An aspartate in a strand of the target gives this site its character: a fixed negative charge beside a hydrophobic valine, facing a binder that can answer with an arginine. The target is ester cyclase from Deinococcus malanensis, and the binder is a nanobody, a single antibody domain that makes contact mainly through three loops, CDR1 to CDR3. Structures and outcomes here are both computed: the verdicts come from predicted interfaces, not from measured affinities.

Target sequence: MTGTLEQTQSMATREFMGRYAQALQGPKTPERLNELIADDTLLRHIAEAEAALPGYTIDVEDLVIEGSKAVLRGRLCGVQRGEFHGVPPTGREVNVPIFVMYDVQNGRITRHWMMLDTLAMMQQLGVVSA

Starting nanobody: QVQLVESGGGLVQAGGSLRLACIASGRTSSNNYMAWFRQAPGKEREFVAAINRRGNLTYYGESVKGRFTISRDNAKNTVYLQMNRLKPEDTAVYFCAARTKPRGGLLKPEGYDFWGQGTQVTVSS

Backbone model:
Amino acid sequence: MTGTLEQTQSMATREFMGRYAQALQGPKTPERLNELIADDTLLRHIAEAEAALPGYTIDVEDLVIEGSKAVLRGRLCGVQRGEFHGVPPTGREVNVPIFVMYDVQNGRITRHWMMLDTLAMMQQLGVVSA
Amino acid sequence: QVQLVESGGGLVQAGGSLRLACIASGRTSSNNYMAWFRQAPGKEREFVAAINRRGNLTYYGESVKGRFTISRDNAKNTVYLQMNRLKPEDTAVYFCAARTKPRGGLLKPEGYDFWGQGTQVTVSS
Repeated sequence: MTGTLEQTQSMATREFMGRYAQALQGPKTPERLNELIADDTLLRHIAEAEAALPGYTIDVEDLVIEGSKAVLRGRLCGVQRGEFHGVPPTGREVNVPIFVMYDVQNGRITRHWMMLDTLAMMQQLGVVSA
Repeated sequence: QVQLVESGGGLVQAGGSLRLACIASGRTSSNNYMAWFRQAPGKEREFVAAINRRGNLTYYGESVKGRFTISRDNAKNTVYLQMNRLKPEDTAVYFCAARTKPRGGLLKPEGYDFWGQGTQVTVSS
């Protein structure tokens, strides 16, 4: 019984994550994102990333699902056109590993935990020696 | 370098099914994503479906969602497109595409480095 319920949750989570991943490939308007995201911190992170890296994408390499949790492994790809953590625009390309864990409830993301290779990013932006 | 060869196209009546295959060769171990696009005469290439290397994440164009299924068999270096409930509007040359590194544009032709020659699909009314 418990295993069957978890299998049903995992299938729903996988379907949701497919819609989310596809939405991230297009315009990141508040209207679209609010339909998928209830986590205000994630919404702010996306807005900050869009401001620094307009039109950025997440190239998803792997997706691990268990119940209502999902882990996305991928790469954040973009060109720095805006200020990022005090670094003025460099015009340089960013392509760095990213991991994000999500809690998904009622068809929306309710929590996230993100790890991004910040050292690699700063090296690519030319502000830290390799 | 990746070479892509499509097969499985042909003539089918509306409502029918076809299964396309795309066999990849060359340095295929680095393929990040593979996709299907289609092009009808006088139109731009339209995104149909994409699948990641592991095969556990798929993307579909709105016009084919629910009717087409992309899948892959990495042991055979092959990607499939199962096309069900075909409509005359699905008539097009279908192209397989691949890329070896992330660069965005997963749903656009510009996101892909390597292309097959295409296979014709014709759906008669």

Residues are numbered sequentially along each chain. The aspartate is the target's Asp59, and its neighbor is Val60. In the starting model, the binder's Arg99 (CDR3) forms a salt bridge with Asp59, and its Tyr33 (CDR1) packs on Val60 and hydrogen-bonds to that residue's backbone. The binder's Arg54 (CDR2) pairs with the target's Asp62, while Leu57 (CDR2) rests on Val60. Nearby, the target's helices offer Ala21, Gln22 and Gln25, which meet the binder's Tyr59 (CDR2), Leu106 and Leu107 (both CDR3). The binder's Pro102 (CDR3) packs on the target's Asp59 and Arg75.

## Trial 1: Arg54 to Trp, Pro102 to Thr

Together these changes are predicted to be neutral, so the starting design remains the running best. The binder's Arg54 packs on the target's Asp62 and forms a salt bridge with it; Trp54 keeps the packing but, having no charge, loses the salt bridge. At position 102, Thr still packs on the target's Arg75, keeps the backbone hydrogen bond to Asn95, and adds side-chain hydrogen bonds to both. Elsewhere, the backbone hydrogen bonds from the binder's Arg103 and Gly104 to Asp59 disappear. Gains and losses plausibly offset each other.

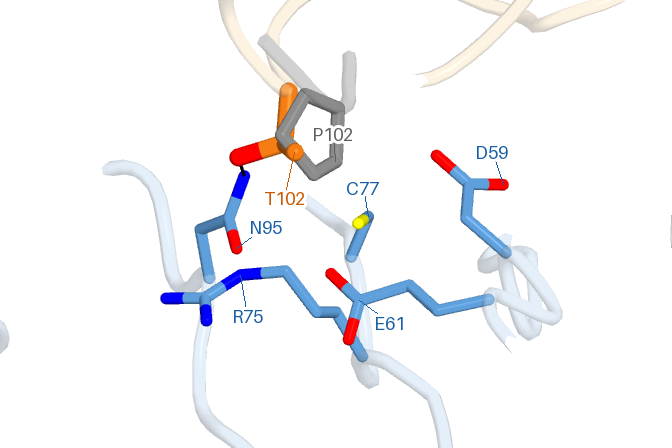
Close-up of Pro102 to Thr, with the old side chain gray, the new one orange, and the target's Asp59, Glu61, Arg75, Cys77 and Asn95 blue. These views use one predicted model apiece and draw its polar contacts as dashes; the description keeps to bonds found in a majority of the models.

## Trial 2: Tyr33 to Trp, Leu106 to Asn

With this pair, the design is predicted to bind better than the running best, and both changes are carried forward. The binder's Tyr33 hydrogen-bonds to the backbone of the target's Val60. Trp33 keeps that bond and adds one to Asp59, a likely reason for the gain, since an acidic residue suits a polar ring N–H. Leu106 packs on the target's Gln25, whereas Asn106 makes only light contact with Gln25 and Asp59. The two changes arrive together, so their shares of the credit can't be separated.

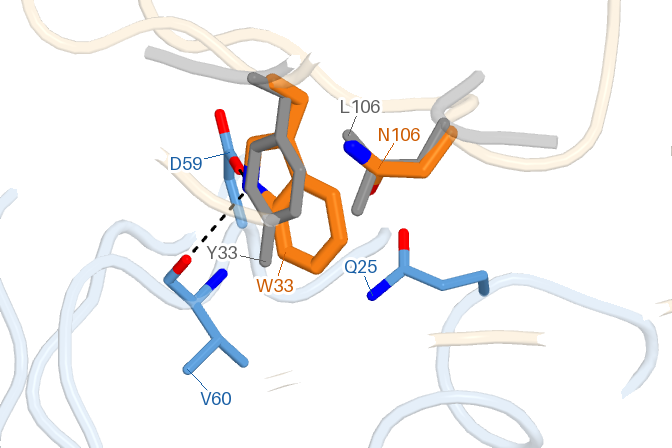
Close-up of Tyr33 to Trp and Leu106 to Asn, with the target's Gln25, Asp59 and Val60.

## Trial 3: Leu57 to Ala, Gly104 to Thr

Predicted affinity is essentially unchanged, and the running best stays in place. The binder's Leu57 packs on the target's Val60, and the smaller Ala57 still does. Gly104, which only grazes the target's Thr57 and Cys77, becomes a Thr that packs against both. The binder's Asn52 gains a hydrogen bond to the backbone of Val60, but Trp33 loses its own bond there, and Leu107 no longer packs on Gln22. The new contacts may simply pay for the lost ones.

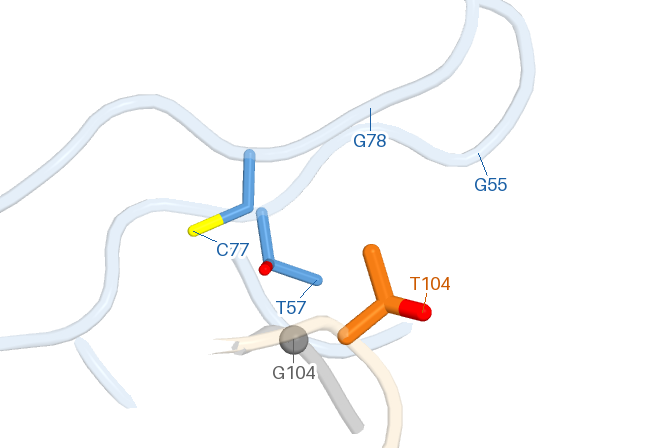
Close-up of Gly104 to Thr, with the target's Gly55, Thr57, Cys77 and Gly78.

## Trial 4: Tyr59 to Asn, Arg103 to Tyr

This design is much less likely to bind, by the model, and is set aside. In the running best, the binder's Tyr59 lies across the target's Ala21, Gln22 and Gln25, and the backbone of Arg103 hydrogen-bonds to Asp59. After the changes, the model can't settle on a reliable placement, so there are no new contacts to interpret. One plausible factor is size: Asn is smaller than Tyr and lacks its aromatic ring, so it would cover less of the helix surface. The change at 103 could also be responsible.

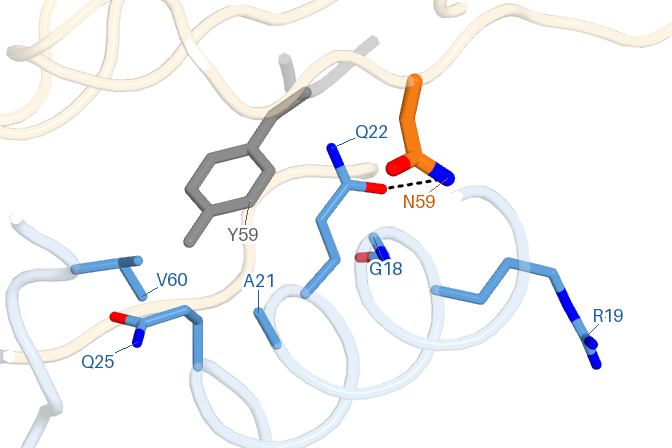
Close-up of Tyr59 to Asn, with the target's Gly18, Arg19, Ala21, Gln22, Gln25 and Val60.

## Trial 5: Gly104 to Lys, Leu107 to Tyr

Here predicted affinity decreases sharply, and the running best is kept. The binder's Gly104 sits lightly against the target's Thr57 and Cys77, while Leu107 packs on Gln22 and Gln25. With Lys104 and Tyr107, the model gives no dependable arrangement of the complex. Both new side chains are larger than the ones they replace, so crowding is a reasonable suspicion, though the trial can't say at which position.

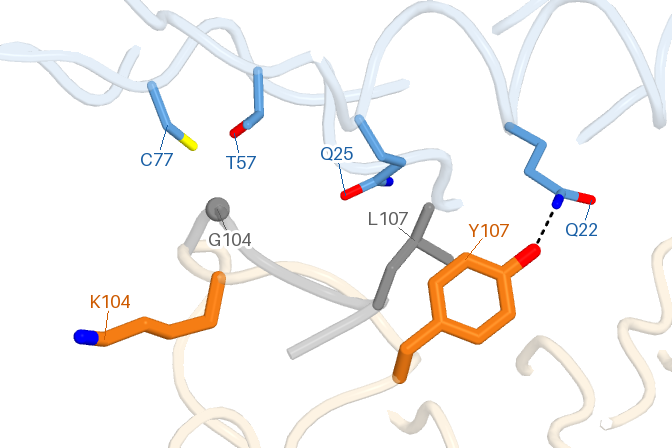
Close-up of Leu107 to Tyr and Gly104 to Lys, with the target's Gln22, Gln25, Thr57 and Cys77.

## Trial 6: Trp33 to Phe, Arg54 to Lys, Arg99 to Asn

The three changes together are predicted to be deleterious, and none is carried forward. The binder's Trp33 hydrogen-bonds to Asp59 and to the backbone of Val60; Phe33 can do neither and just grazes Val60. Lys54 preserves both the packing and the salt bridge with the target's Asp62. Asn99 has no lasting contact with the target, so Arg99's salt bridge with Asp59 is gone. Leaving Asp59 without its charged partner and Trp33's hydrogen bond probably hurts, although new contacts appear elsewhere, including Leu57 on Ala21.

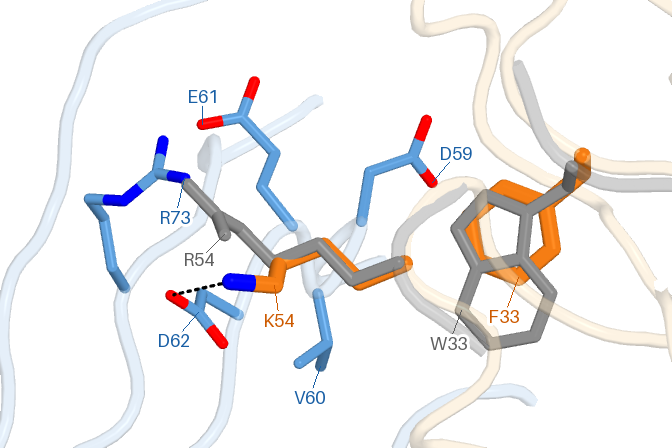
Close-up of Arg54 to Lys and Trp33 to Phe, with the target's Asp59, Val60, Glu61, Asp62 and Arg73.

## Trial 7: Tyr59 to Arg, Arg103 to Asn

By the model, this pair is far less likely to bind than the running best, which stands. The binder's Tyr59 begins on the target's Ala21, Gln22 and Gln25, and Arg103 begins with its backbone bonded to Asp59. Neither replacement can be placed with confidence. Arg59 is long enough to reach the helix, but it brings a charge where an aromatic ring had packed, which may suit Ala21 poorly. Position 103 changes as well, so the cause stays open.

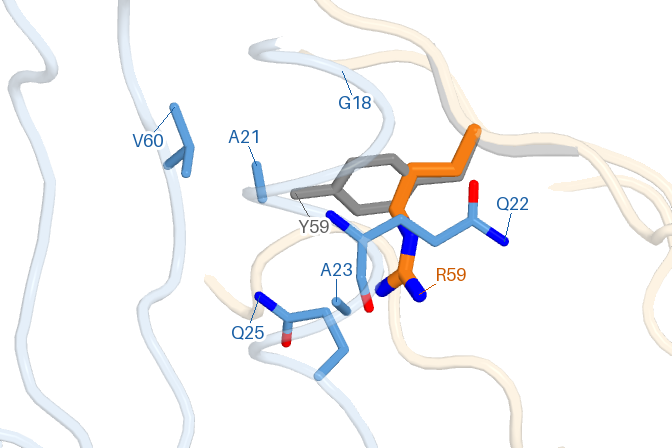
Close-up of Tyr59 to Arg, the variant laid onto the earlier design's pose, with the target's Gly18, Ala21, Gln22, Ala23, Gln25 and Val60.

## Trial 8: Arg54 to Lys, Leu57 to Gly

The result is predicted to bind much worse, leaving the running best as it was. The binder's Arg54 holds the target's Asp62 through a salt bridge, and Leu57 packs on Val60. The changed complex has no trustworthy pose. Lys54 keeps the positive charge, while Gly57 has no side chain to set against Val60. That lost hydrophobic contact is the likelier weakness, but the pair doesn't prove it.

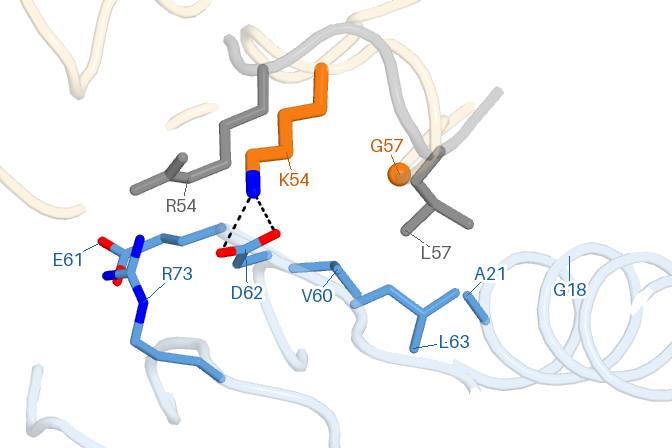
Close-up of Arg54 to Lys and Leu57 to Gly, with the target's Gly18, Ala21, Val60, Glu61, Asp62, Leu63 and Arg73.

## Trial 9: Ser29 to Asp, Asn52 to Leu

Predicted affinity increases, and both changes join the running best. The binder's Asn52 (CDR2) only brushes the target's Glu61, but Leu52 packs on Val60 and Glu61. A hydrophobic side chain suits Val60, which may explain the gain. Position 29 (CDR1) has no steady contact with the target before or after, so the contacts show no role for Asp29. The binder's Asn56 also begins to pack on the target's Arg14.

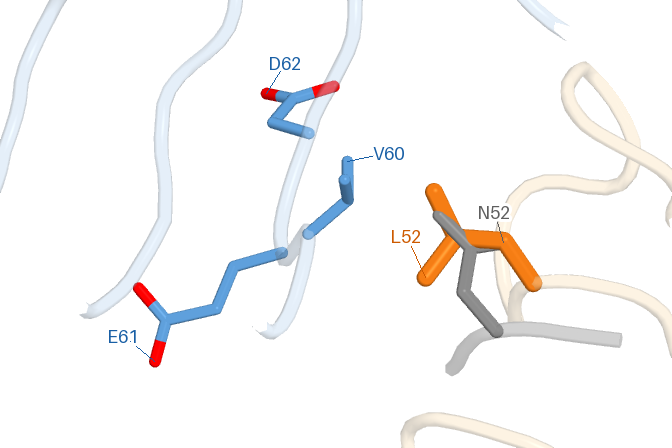
Close-up of Asn52 to Leu, with the target's Val60, Glu61 and Asp62.

## Trial 10: Leu52 to Val, Leu107 to Ile

These two conservative-looking changes are predicted to be strongly deleterious, and the running best is retained. The binder's Leu52 packs on the target's Val60 and Glu61; the shorter Val52 keeps only Glu61. Leu107 packs on Gln22 and Gln25, while Ile107 keeps only Gln25. Tyr59 gains packing on Gln25. Lost hydrophobic coverage is a plausible contributor, but these modest shifts don't account for so large a drop.

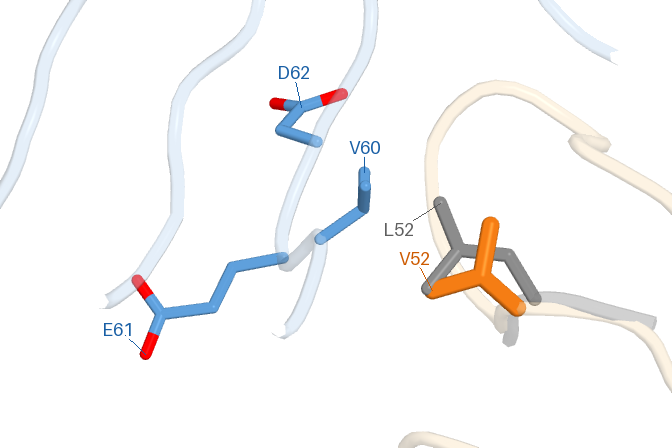
Close-up of Leu52 to Val, with the target's Val60, Glu61 and Asp62.

## Trial 11: Trp33 to Tyr, Pro102 to Lys

The model makes this version far less likely to bind, so neither change is kept. In the running best, the binder's Trp33 now hydrogen-bonds only to the backbone of Val60, and Tyr33 retains that bond. Pro102 packs on the target's Asp59 and Arg75, with a backbone hydrogen bond to Asn95. Lys102 still packs on Arg75 but loses the other two contacts. It also places one positive charge near another, and that repulsion is a likely part of the problem.

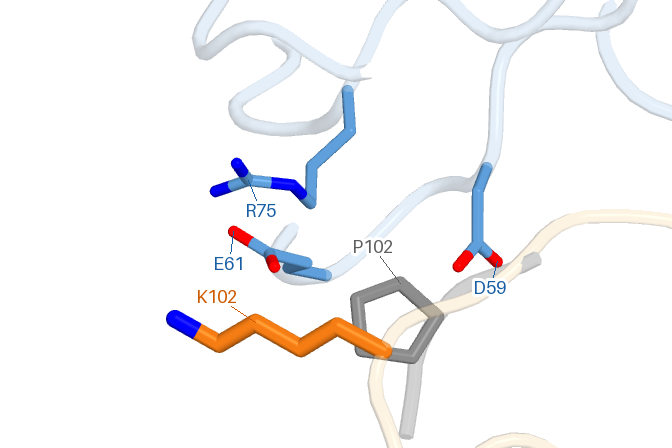
Close-up of Pro102 to Lys, with the target's Asp59, Glu61 and Arg75.

## Trial 12: Leu57 to Asp, Thr58 to Ser, Arg103 to Asn

This trio is predicted to bind far worse, and the running best holds. The binder's Leu57 packs on Val60, Thr58 (CDR2) lightly touches the target's Gly18, and the backbone of Arg103 bonds to Asp59. The model finds no convincing pose for the changed design. Asp57 would put a negative charge against hydrophobic Val60, a plausible fault, but three simultaneous changes leave the blame shared.

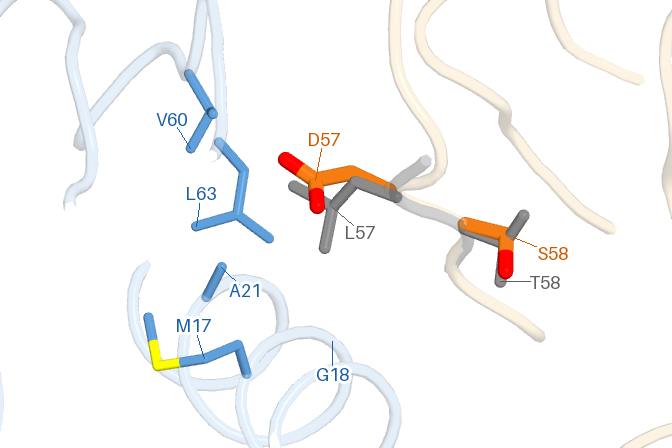
Close-up of Leu57 to Asp and Thr58 to Ser, the variant laid onto the earlier design's pose, with the target's Met17, Gly18, Ala21, Val60 and Leu63.

## Trial 13: Pro102 to Gln, Gly104 to Leu, Asn106 to Gln

As a set, these changes are predicted to be deleterious, and the running best is unchanged. The binder's Gln102 only skims the target's Asp59, Arg75 and Asn95, where Pro102 had packed and made a backbone hydrogen bond. Leu104 gains packing on Cys77, and Gln106 gains packing on Gln25. Arg103, however, loses its backbone hydrogen bond to Asp59. The weaker hold around Asp59 and Asn95 may outweigh the added packing.

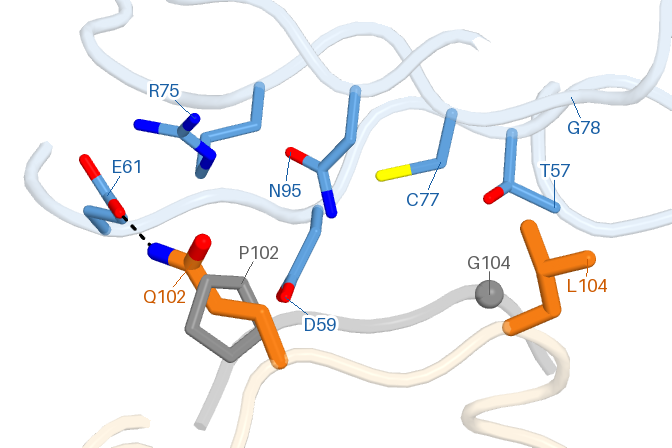
Close-up of Pro102 to Gln and Gly104 to Leu, with the target's Thr57, Asp59, Glu61, Arg75, Cys77, Gly78 and Asn95.

## Trial 14: Leu57 to Ala, Tyr59 to Asn, Pro102 to Ile

Predicted affinity falls steeply, and nothing is carried forward. The binder's Leu57 starts on Val60, Tyr59 on Ala21 and Gln22, and Pro102 on Asp59 and Arg75. Once all three change, the modelled interface is too uncertain to read. Each of the first two replacements is smaller than the original, so reduced coverage of the target is a fair guess. The trial can't separate that from the effect of Ile102.

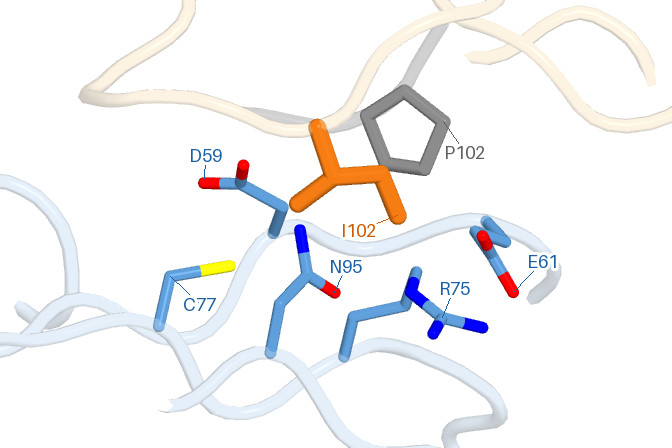
Close-up of Pro102 to Ile, with the target's Asp59, Glu61, Arg75, Cys77 and Asn95.

## Trial 15: Asn31 to Ile, Arg54 to Ser, Lys101 to Arg

This combination is predicted to bind better, and all three changes enter the running best. The binder's Arg54 has a salt bridge with the target's Asp62 but also lies near the like-charged Arg73. Ser54 has no steady contact with either. Relief from that repulsion may help offset the lost salt bridge. Positions 31 (CDR1) and 101 (CDR3) show no steady target contact before or after, so the contacts don't fully explain the improvement.

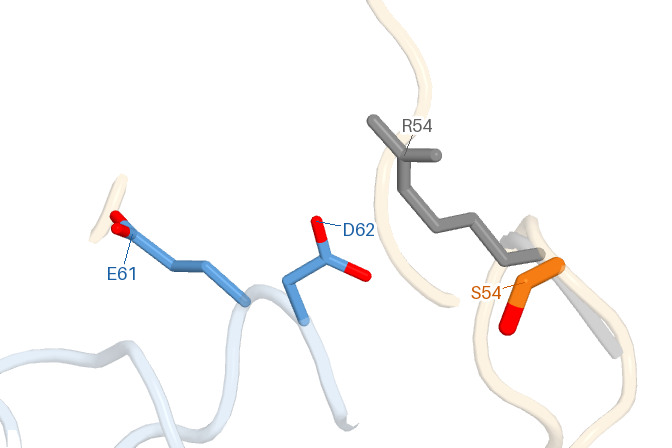
Close-up of Arg54 to Ser, with the target's Glu61 and Asp62.

## The final design

The design from Trial 15 is the best overall, and its predicted affinity is far better than the starting design's. Confidence in the modelled interface is moderate.

Final nanobody: QVQLVESGGGLVQAGGSLRLACIASGRTDSINWMAWFRQAPGKEREFVAAILRSGNLTYYGESVKGRFTISRDNAKNTVYLQMNRLKPEDTAVYFCAARTRPRGGNLKPEGYDFWGQGTQVTVSS

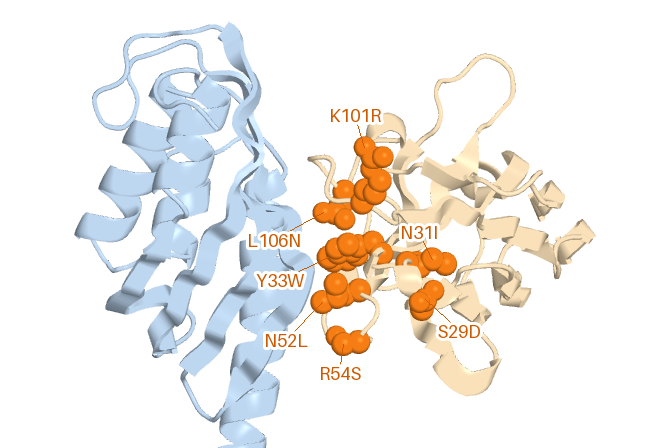
The whole final complex, with the target pale blue, the binder pale orange, and the side chains that differ from the start shown as orange spheres.

## What this target wants from a binder

The predictions favor a positive charge for the target's Asp59. The binder's Arg99 supplies it in the final model, and the one trial that removes it is worse, though Trp33 changes there too. At position 33, they favor an aromatic side chain that can also hydrogen-bond: Trp appears in the better design, while Phe loses those bonds in a worse one.

Around Val60, the binder needs hydrophobic cover. Leu52 provides it, and Val52 covers less in a much poorer pair. Leu57 also belongs here; Ala57 is tolerated in one pair, but designs with Gly57 or Asp57 fare far worse. Against the helices, Tyr59 and Leu107 are the safest choices, since every design that changes either one is predicted to be much worse, always alongside other changes.

Pro102 is best kept or replaced cautiously. Thr102 comes out neutral in its pair, whereas Lys102 sits close to the target's Arg75 in a far weaker design. Arg103, whose backbone meets Asp59, also merits caution: every trial that replaces it does badly, though never alone. By contrast, the salt bridge from position 54 to Asp62 looks dispensable, because designs with Trp54 or Ser54 hold steady or improve without it.

In short, the predictions favor answering Asp59 with charge and hydrogen bonds, covering Val60 and the helices with well-fitted hydrophobic and aromatic side chains, and avoiding added positive charge beside Arg75.